Substitutions in a nanobody modelled against a bacterial endonuclease

Target, an endonuclease from Bacteroidota: MSEQQPYTVYALESESSGMLYIGFTEDVTRRLREHNAGKSKFTKGYRPWKLVYTEVVFGRKEARNREKFLKTSSGKKWLKEILKDGPIVQGIPASSADRE

Starting nanobody: QVQLVESGGGLVQAGGSLRLACIASGRTSILGVMAWFRQAPGKEREFVAAISLEGNSAYYGESVKGRFTISRDNAKNTVYLQMNRLKPEDTAVYFCAARRPFEVTVTTPSAYAFWGQGTQVTVSS

Predicted structure:
């Protein structure tokens, strides 16, 4: 029984305003596409959005709790500190071209 | 860069217990989900367990569920694997791994960017 199903807690950054949007989902690729297609009233006025953070948690309750934390001022401050340290996915060292 | 170093492996009799540790150093602020994988001779790496960034949720492979517990102490940049009721089938090199950002898969080795050198666990009958 898979009660510990993975969820992605994510942050989007508005390219037009710099605003952060926090959510969670089982399919972040689909959800980002929905936000940028204007399917959410809150986010459509700040399009386009780019994905700037993901975090996998296990279980829906844990994902909701983490989303709630990241939406607080303390959570957003923590998130901005993590993002200030640079992009994580592009920081995987493989060659000098990737490290630029 | 992130370096991961495992410890705590060794020889133990079936039914016994062992606790592995994985200490992360370097640019640890980029770490999210961390996991243990294992590889027995002649086999592919097998997912063992993963733990969320906060350390408050975990996911286990079916063969270890109920016997192994993954935990995390972020103040020490350390992830642990408590292995109880060990079986000869648990004999393997155990690897600590840290996931790539933006990856959504958990059990696939390709989702992990950083790996330790491994620590041998041998369970004798």
């Amino acid at each position: 029984m898979s009660e510990q199903q993975p969820y992605t807690v994510y942050a989007l950054e508005s390219e037009s305003s710099g605003m952060l949007y926090i959510g969670f989902t089982e399919d972040v690729t689909r959800r980002l596409r929905e936000h940028n297609a204007g399917k959410s009233k809150f986010t459509k006025g700040y399009r386009p959005w780019k994905l700037v953070y993901t975090e996998v948690v296990f279980g829906r309750k844990e994902a909701r709790n983490r989303e709630k934390f990241l939406k607080t001022s303390s959570g957003k401050k923590w998130l901005k500190e993590i993002l200030k340290d640079g992009p994580i996915v592009q920081g995987i060292p493989a060659s000098s071209a990737d490290r630029e | 860069q992130v370096q991961l170093v495992e410890s705590g492996g060794g020889l133990v009799q079936a039914g016994g217990s062992l606790r592995l540790a994985c200490i992360a150093s370097g640019r640890t602020s980029i770490l999210g989900v961390m996991a243990w994988f294992r590889q027995a001779p002649g086999k592919e790496r097998e997912f063992v367990a993963a733990i969320s960034l906060e350390g408050n949720s975990a996911y286990y492979g079916e063969s270890v569920k109920g016997r192994f517990t993954i935990s995390r102490d972020n103040a020490k940049n350390t992830v642990y694997l408590q292995m109880n009721r060990l079986k000869p089938e648990d004999t393997a090199v155990y690897f600590c791994a840290a996931r790539r950002p933006f990856e959504v898969t958990v059990t696939t080795p390709s989702a992990y960017a950083f790996w330790g050198q491994g620590t041998q666990v041998t369970v004798s009958s």

The site centred on the target strand running from L51 to F58, along with nearby helices and loops. At the start, binder V33, A50, S52, S57, Y59 and V106 surrounded target F58, binder E54 formed a salt bridge with target R66, and binder F102 lay against target L51, T54 and V89.

All structures and effects came from a prediction model, and real binding may differ. Residues are numbered sequentially along each chain, not by an antibody scheme. Every substitution was in the binder, and each mutant was built on and compared with the best design so far, called the reference.

F102→Y in CDR3 was predicted to be harmless, ranking about level with the start. In a shifted pose, the tyrosine gave up the phenylalanine's packing on target L51, T54 and V89, touched Q90 instead and made a backbone hydrogen bond to T54. Gains and losses apparently balanced, and the reference was unchanged.

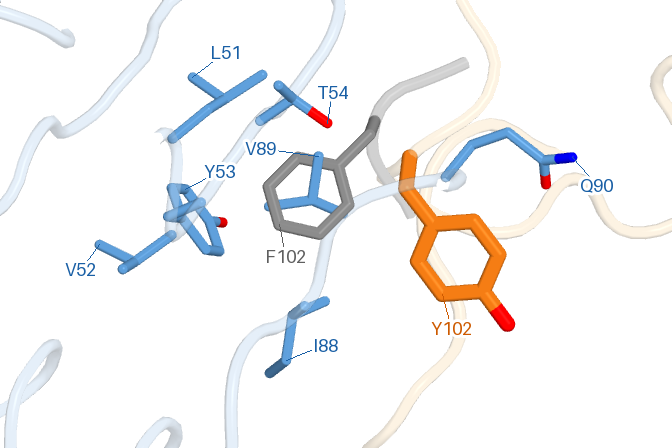
F102→Y near target L51, T54, V89 and Q90, with the old side chain gray, the new one orange and target residues blue. In every panel, a dashed line is a polar contact in that particular model; the description keeps to bonds found in a majority of the models.

The combination S52→F, Y59→F, V104→I and F114→L ranked far lower, and the model could not place it reliably. Binder S52 had rested on target V57 and F58, Y59 on target Q4 and F58, and F114 on target I92, while V104 had no consistent partner. Crowding by a ring at position 52 was plausible, but no substitution could be singled out.

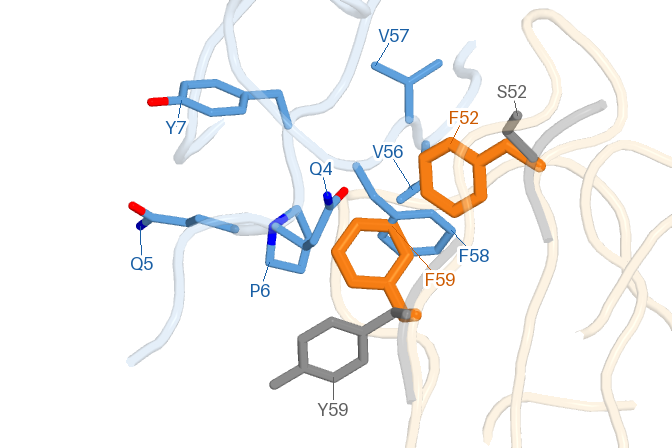
Y59→F and S52→F overlaid on the reference pose, near target Q4, V57 and F58.

S29→Y, G32→N and V33→T in CDR1, together with F102→Y, were predicted to be helpful and became the reference. Two positions that had lacked steady contacts now engaged: Y29 hydrogen-bonded to target D85, and N32 bonded to the target T54 backbone while lying against E55. Binder T33 kept target F58 but not V56, and Y102 combined packing on target L51 and V89 with a backbone bond to T54.

As the pose shifted, binder R100 reached target Q90, while binder S52 and V106 loosened from target V57 and P6, respectively. Since F102→Y alone had been neutral, the CDR1 changes probably contributed, perhaps by satisfying polar groups on the strand's exposed backbone.

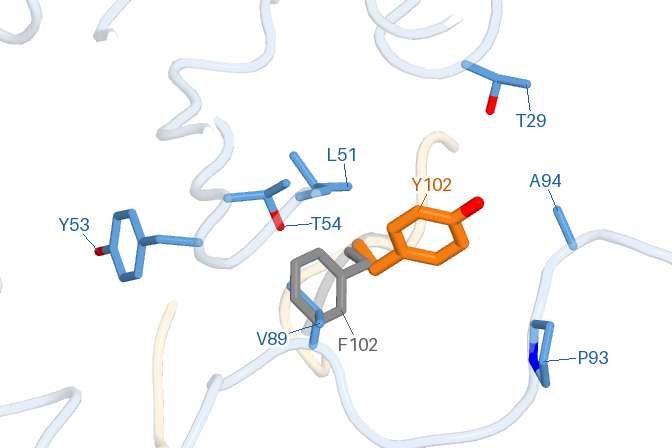
F102→Y beside target L51, T54 and V89.

T33→Y alone ranked far lower and yielded no dependable complex. The threonine had sat against target F58, where valine had also fitted. The much larger tyrosine probably lacked room between the nanobody and the strand.

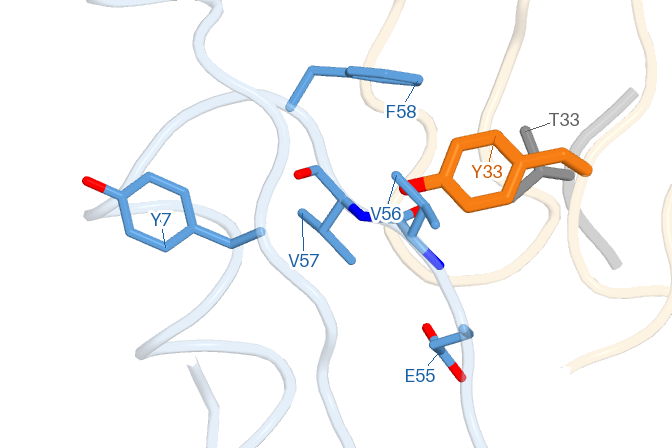
T33→Y overlaid on the reference pose, near target V56, V57 and F58.

S52→T in CDR2 was predicted to be very harmful, leaving the binding mode uncertain. The serine had only grazed target V56, V57 and F58. Threonine adds just a methyl group, so the result suggested that this position had little spare room or that the loop's shape depended on serine.

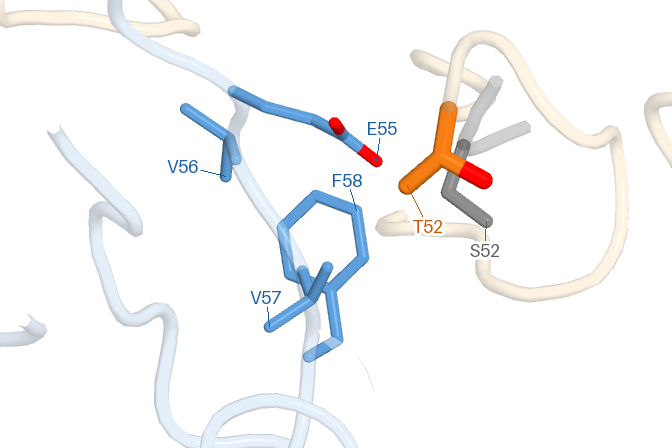
S52→T beside target V56, V57 and F58.

A mutant carrying Y29→I, S52→T, Y59→L and Y102→F ranked far below the reference, with no reliable placement. It removed the group that bonded to target D85 and altered side chains lying on target F58 and L51. Because S52→T had been so damaging alone, little could be concluded about the other three.

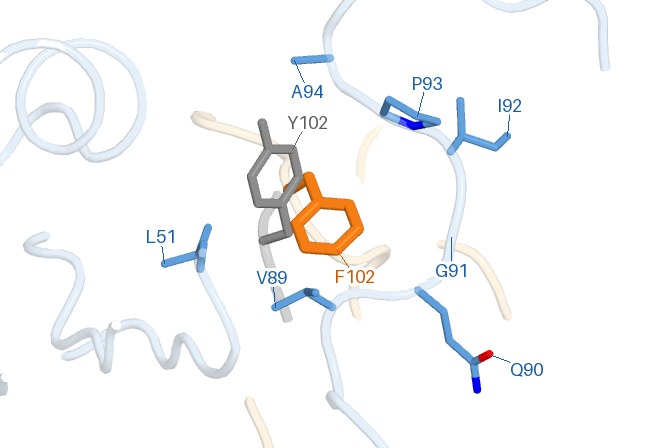
Y102→F overlaid on the reference pose, near target L51, V89 and Q90.

I51→K with Y102→F also ranked far lower, and the model found no convincing pose. Binder I51 had scarcely reached target F58, whereas Y102 had packed on target L51 and V89. Position 51 usually faces a nanobody's core, so a buried charge was the likelier cause, particularly as the starting design had accommodated F102.

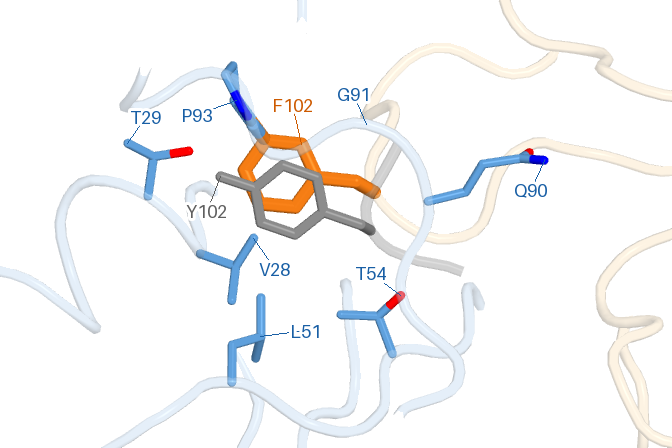
Y102→F near target L51, T54 and Q90.

Pairing S57→R with R100→Y was predicted to be strongly harmful and left the docking unresolved. Binder S57 had hydrogen-bonded to the target F58 backbone and touched F58 and E62, and binder R100 had rested on target Q90. Arginine might complement the acidic E62, but it is probably too long to reproduce serine's close bond. The two effects were not separated.

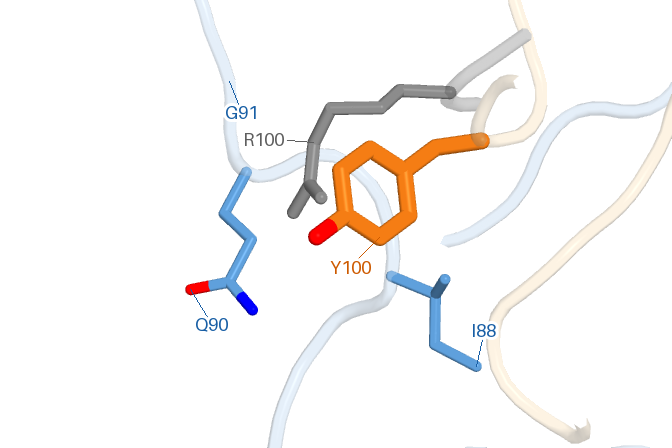
R100→Y overlaid on the reference pose, near target I88, Q90 and G91.

R27→S with V104→T ranked higher and was carried forward. Position 27 in CDR1 had no steady contact before or after, while T104 in CDR3 settled on target V28, which the valine had only brushed. The pose moved, adding packing of binder Y29 on target D85 and binder V106 on target P6. Binder T33, R100 and Y102 lost packing on target F58, Q90 and V89, respectively. With such mixed changes, the contacts did not clearly explain the gain.

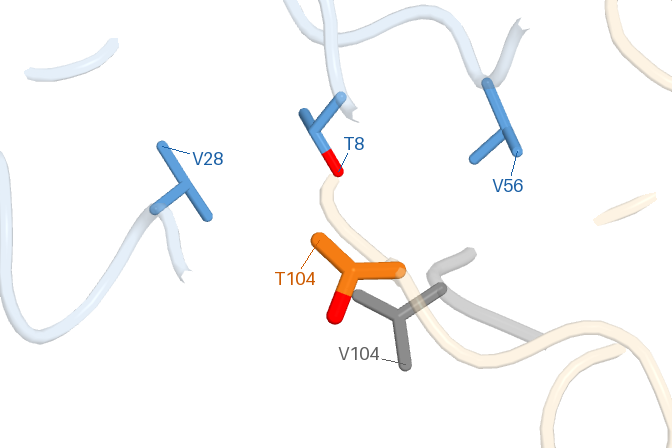
V104→T beside target T8, V28 and V56.

Y29→V with Y102→F was predicted to be harmless but offered no gain, and was not kept. Valine lost the tyrosine's contacts with target D85 and V89, including the hydrogen bond, and touched Q90 instead. F102 retained target L51 and V52, exchanged P87 for Y53 and preserved the backbone bond to T54. Neither tyrosine hydroxyl therefore appeared essential.

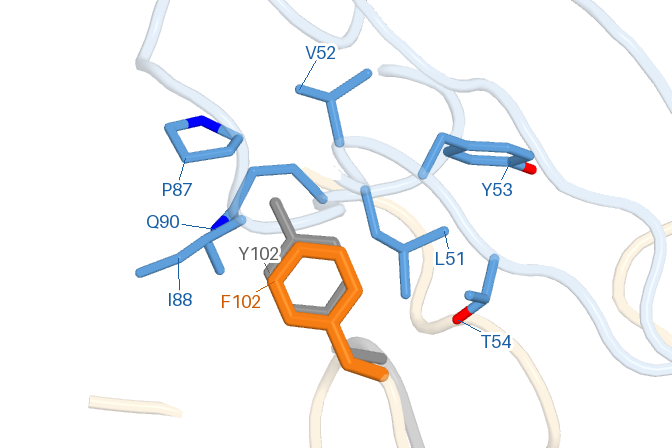
Y102→F among target L51, V52, Y53 and T54.

Together, Y29→L, S52→V, A58→M and Y59→F ranked far lower, without a trustworthy pose. Binder Y29 had engaged target D85 and V89, and the other three residues had bordered target F58. Valine branches like threonine, so the trouble seen with S52→T may have recurred, although this mutant did not isolate it.

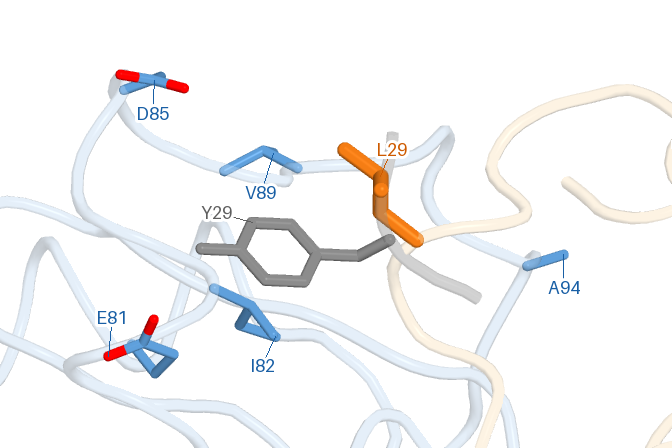
Y29→L near target I82, D85 and V89.

Y59→Q left the ranking essentially unchanged, and the reference stood. Glutamine lay on target F58 as the tyrosine had, although a shift in pose cost binder Y29 its packing on target D85 and binder V106 its contact with target P6. Position 59 apparently did not need an aromatic ring to cover F58.

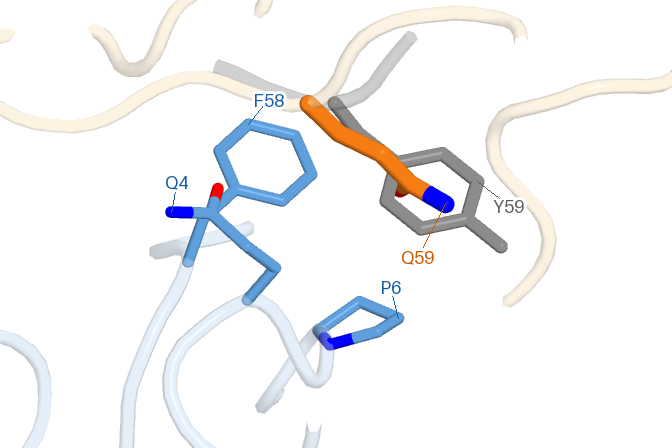
Y59→Q beside target Q4, P6 and F58.

Y29→D with Y59→F was predicted to be harmful. The aspartate lost the contacts with target D85 and V89 and only skimmed I82. Binder F59 still packed on target F58, and in the shifted pose binder T33 gained a hydrogen bond to the target V56 backbone. A negative charge near the target's acidic E81 and D85 was the more likely liability.

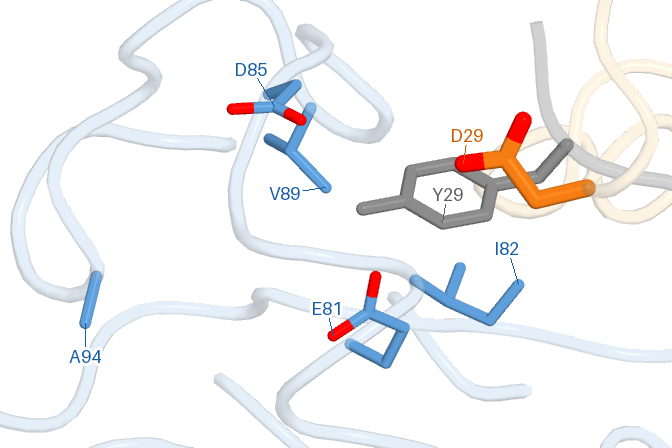
Y29→D near target E81, I82 and D85.

T28→A with I51→H ranked lower and adopted a different pose. Binder T28 had lightly touched target I92, P93 and A94, and binder I51 had grazed target F58; neither replacement held a steady contact. Such faint contacts hardly explained the drop, but a polar histidine at the normally buried position 51 may have disturbed CDR2.

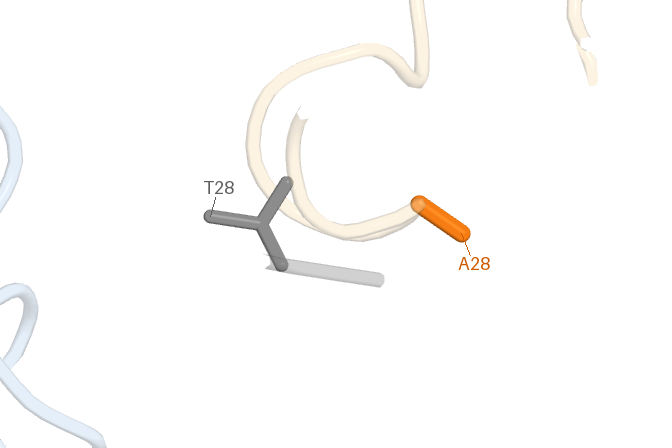
T28→A, with the earlier binder overlaid on the new pose and no target residue close enough to be drawn.

The CDR2 pair S52→D and E54→N was predicted to be highly harmful, and no clear docking emerged. Neutral asparagine could not form binder E54's salt bridge with target R66, and aspartate put a charge beside the hydrophobic target V56, V57 and F58. Either could have been responsible.

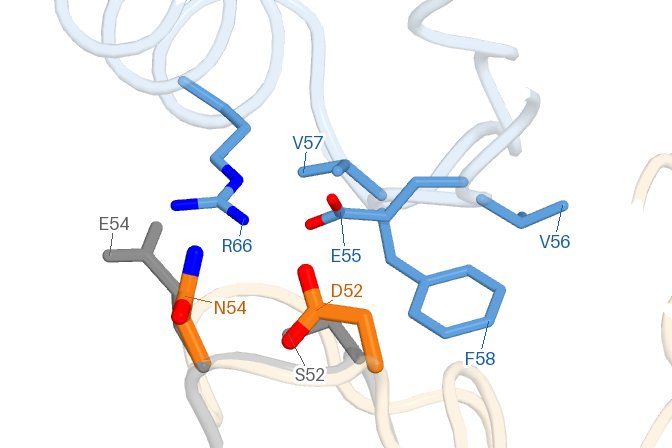
E54→N and S52→D overlaid on the reference pose, near target V57, F58 and R66.

T28→Y with T33→F ranked far lower and could not be positioned with confidence. Both threonines had made only light contacts, T28 with target I92 to A94 and T33 with target V56 and F58. The result echoed T33→Y, again suggesting that a ring did not fit at position 33.

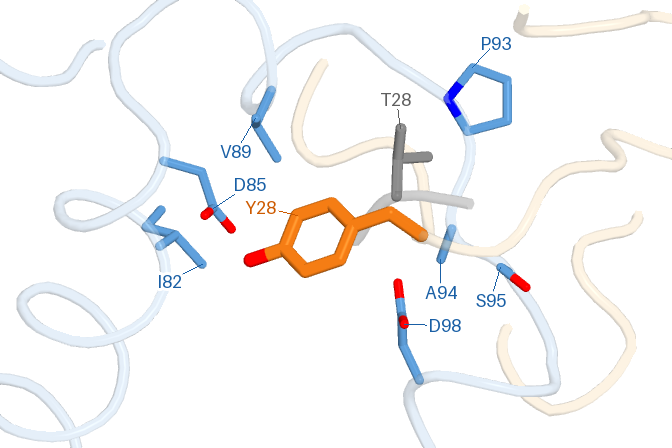
T28→Y overlaid on the reference pose, near target V89, P93 and A94.

R99→V in CDR3 was predicted to be helpful and became the reference. The arginine had packed on target V56, whereas the valine made no steady target contact. Binder V106 took over V56 and left target P6. The benefit was probably indirect: removing a long, charged side chain let a nonpolar one cover this hydrophobic spot.

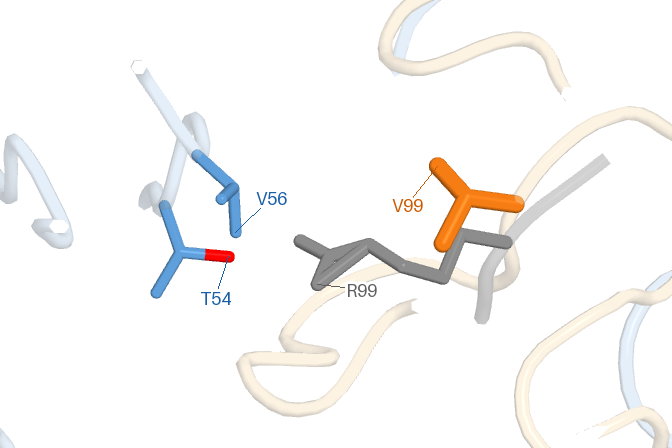
R99→V near target T54 and V56.

Y29→K, L53→I, N56→A and A58→N together ranked lower. Lysine barely reached target I82, on which the tyrosine was by then packing. Binder I53 kept the leucine's contacts with target E55 and W78, position 56 still grazed target E62, and binder N58 added only a faint touch of target S2 to that of F58. The lost packing at position 29 was the clearest change, though not a proven cause.

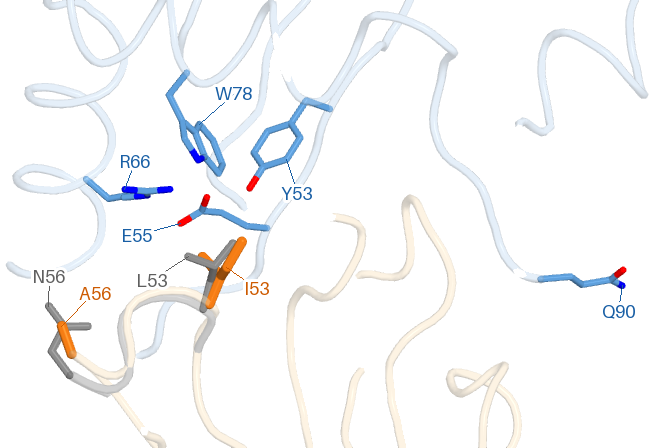
L53→I and N56→A near target E55, R66 and W78.

The best design overall was the R99→V mutant, which also carried R27→S, S29→Y, G32→N, V33→T, F102→Y and V104→T. It ranked far higher than the start, and its interface was predicted with confidence.

Final nanobody: QVQLVESGGGLVQAGGSLRLACIASGSTYILNTMAWFRQAPGKEREFVAAISLEGNSAYYGESVKGRFTISRDNAKNTVYLQMNRLKPEDTAVYFCAAVRPYETTVTTPSAYAFWGQGTQVTVSS

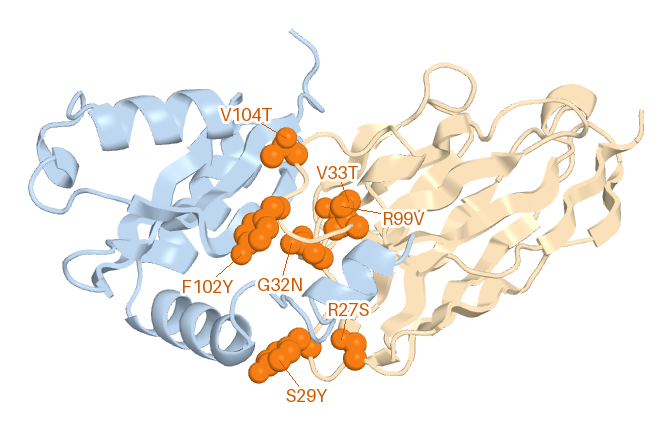
The final complex, with the target pale blue, the binder pale orange and side chains that differ from the start shown as orange spheres.

The predictions favored a binder that covered the target strand's hydrophobic side chains and hydrogen-bonded to its backbone. Binder A50, S57, Y59 and V106 enclosed target F58, with glutamine also tolerated at 59, while binder N32, S57 and Y102 supplied bonds to target T54 and F58. Either tyrosine or phenylalanine suited position 102, against target L51 and V52. Around this core, the favored design placed binder Y29 on target I82, L53 on target E55 and W78, T104 on target T8 and F114 on target I92. Binder E54 paired with target R66, despite the nearby like charge of target E55.

The predictions also favored serine at binder position 52, a small residue at 33 and valine over arginine at 99. They argued most directly against threonine at 52 and an aromatic ring at 33. Mutants with other replacements at 52, polar or charged residues at 51, charge at 29, or loss of E54 or S57 also ranked lower, although those substitutions were only tested in combination.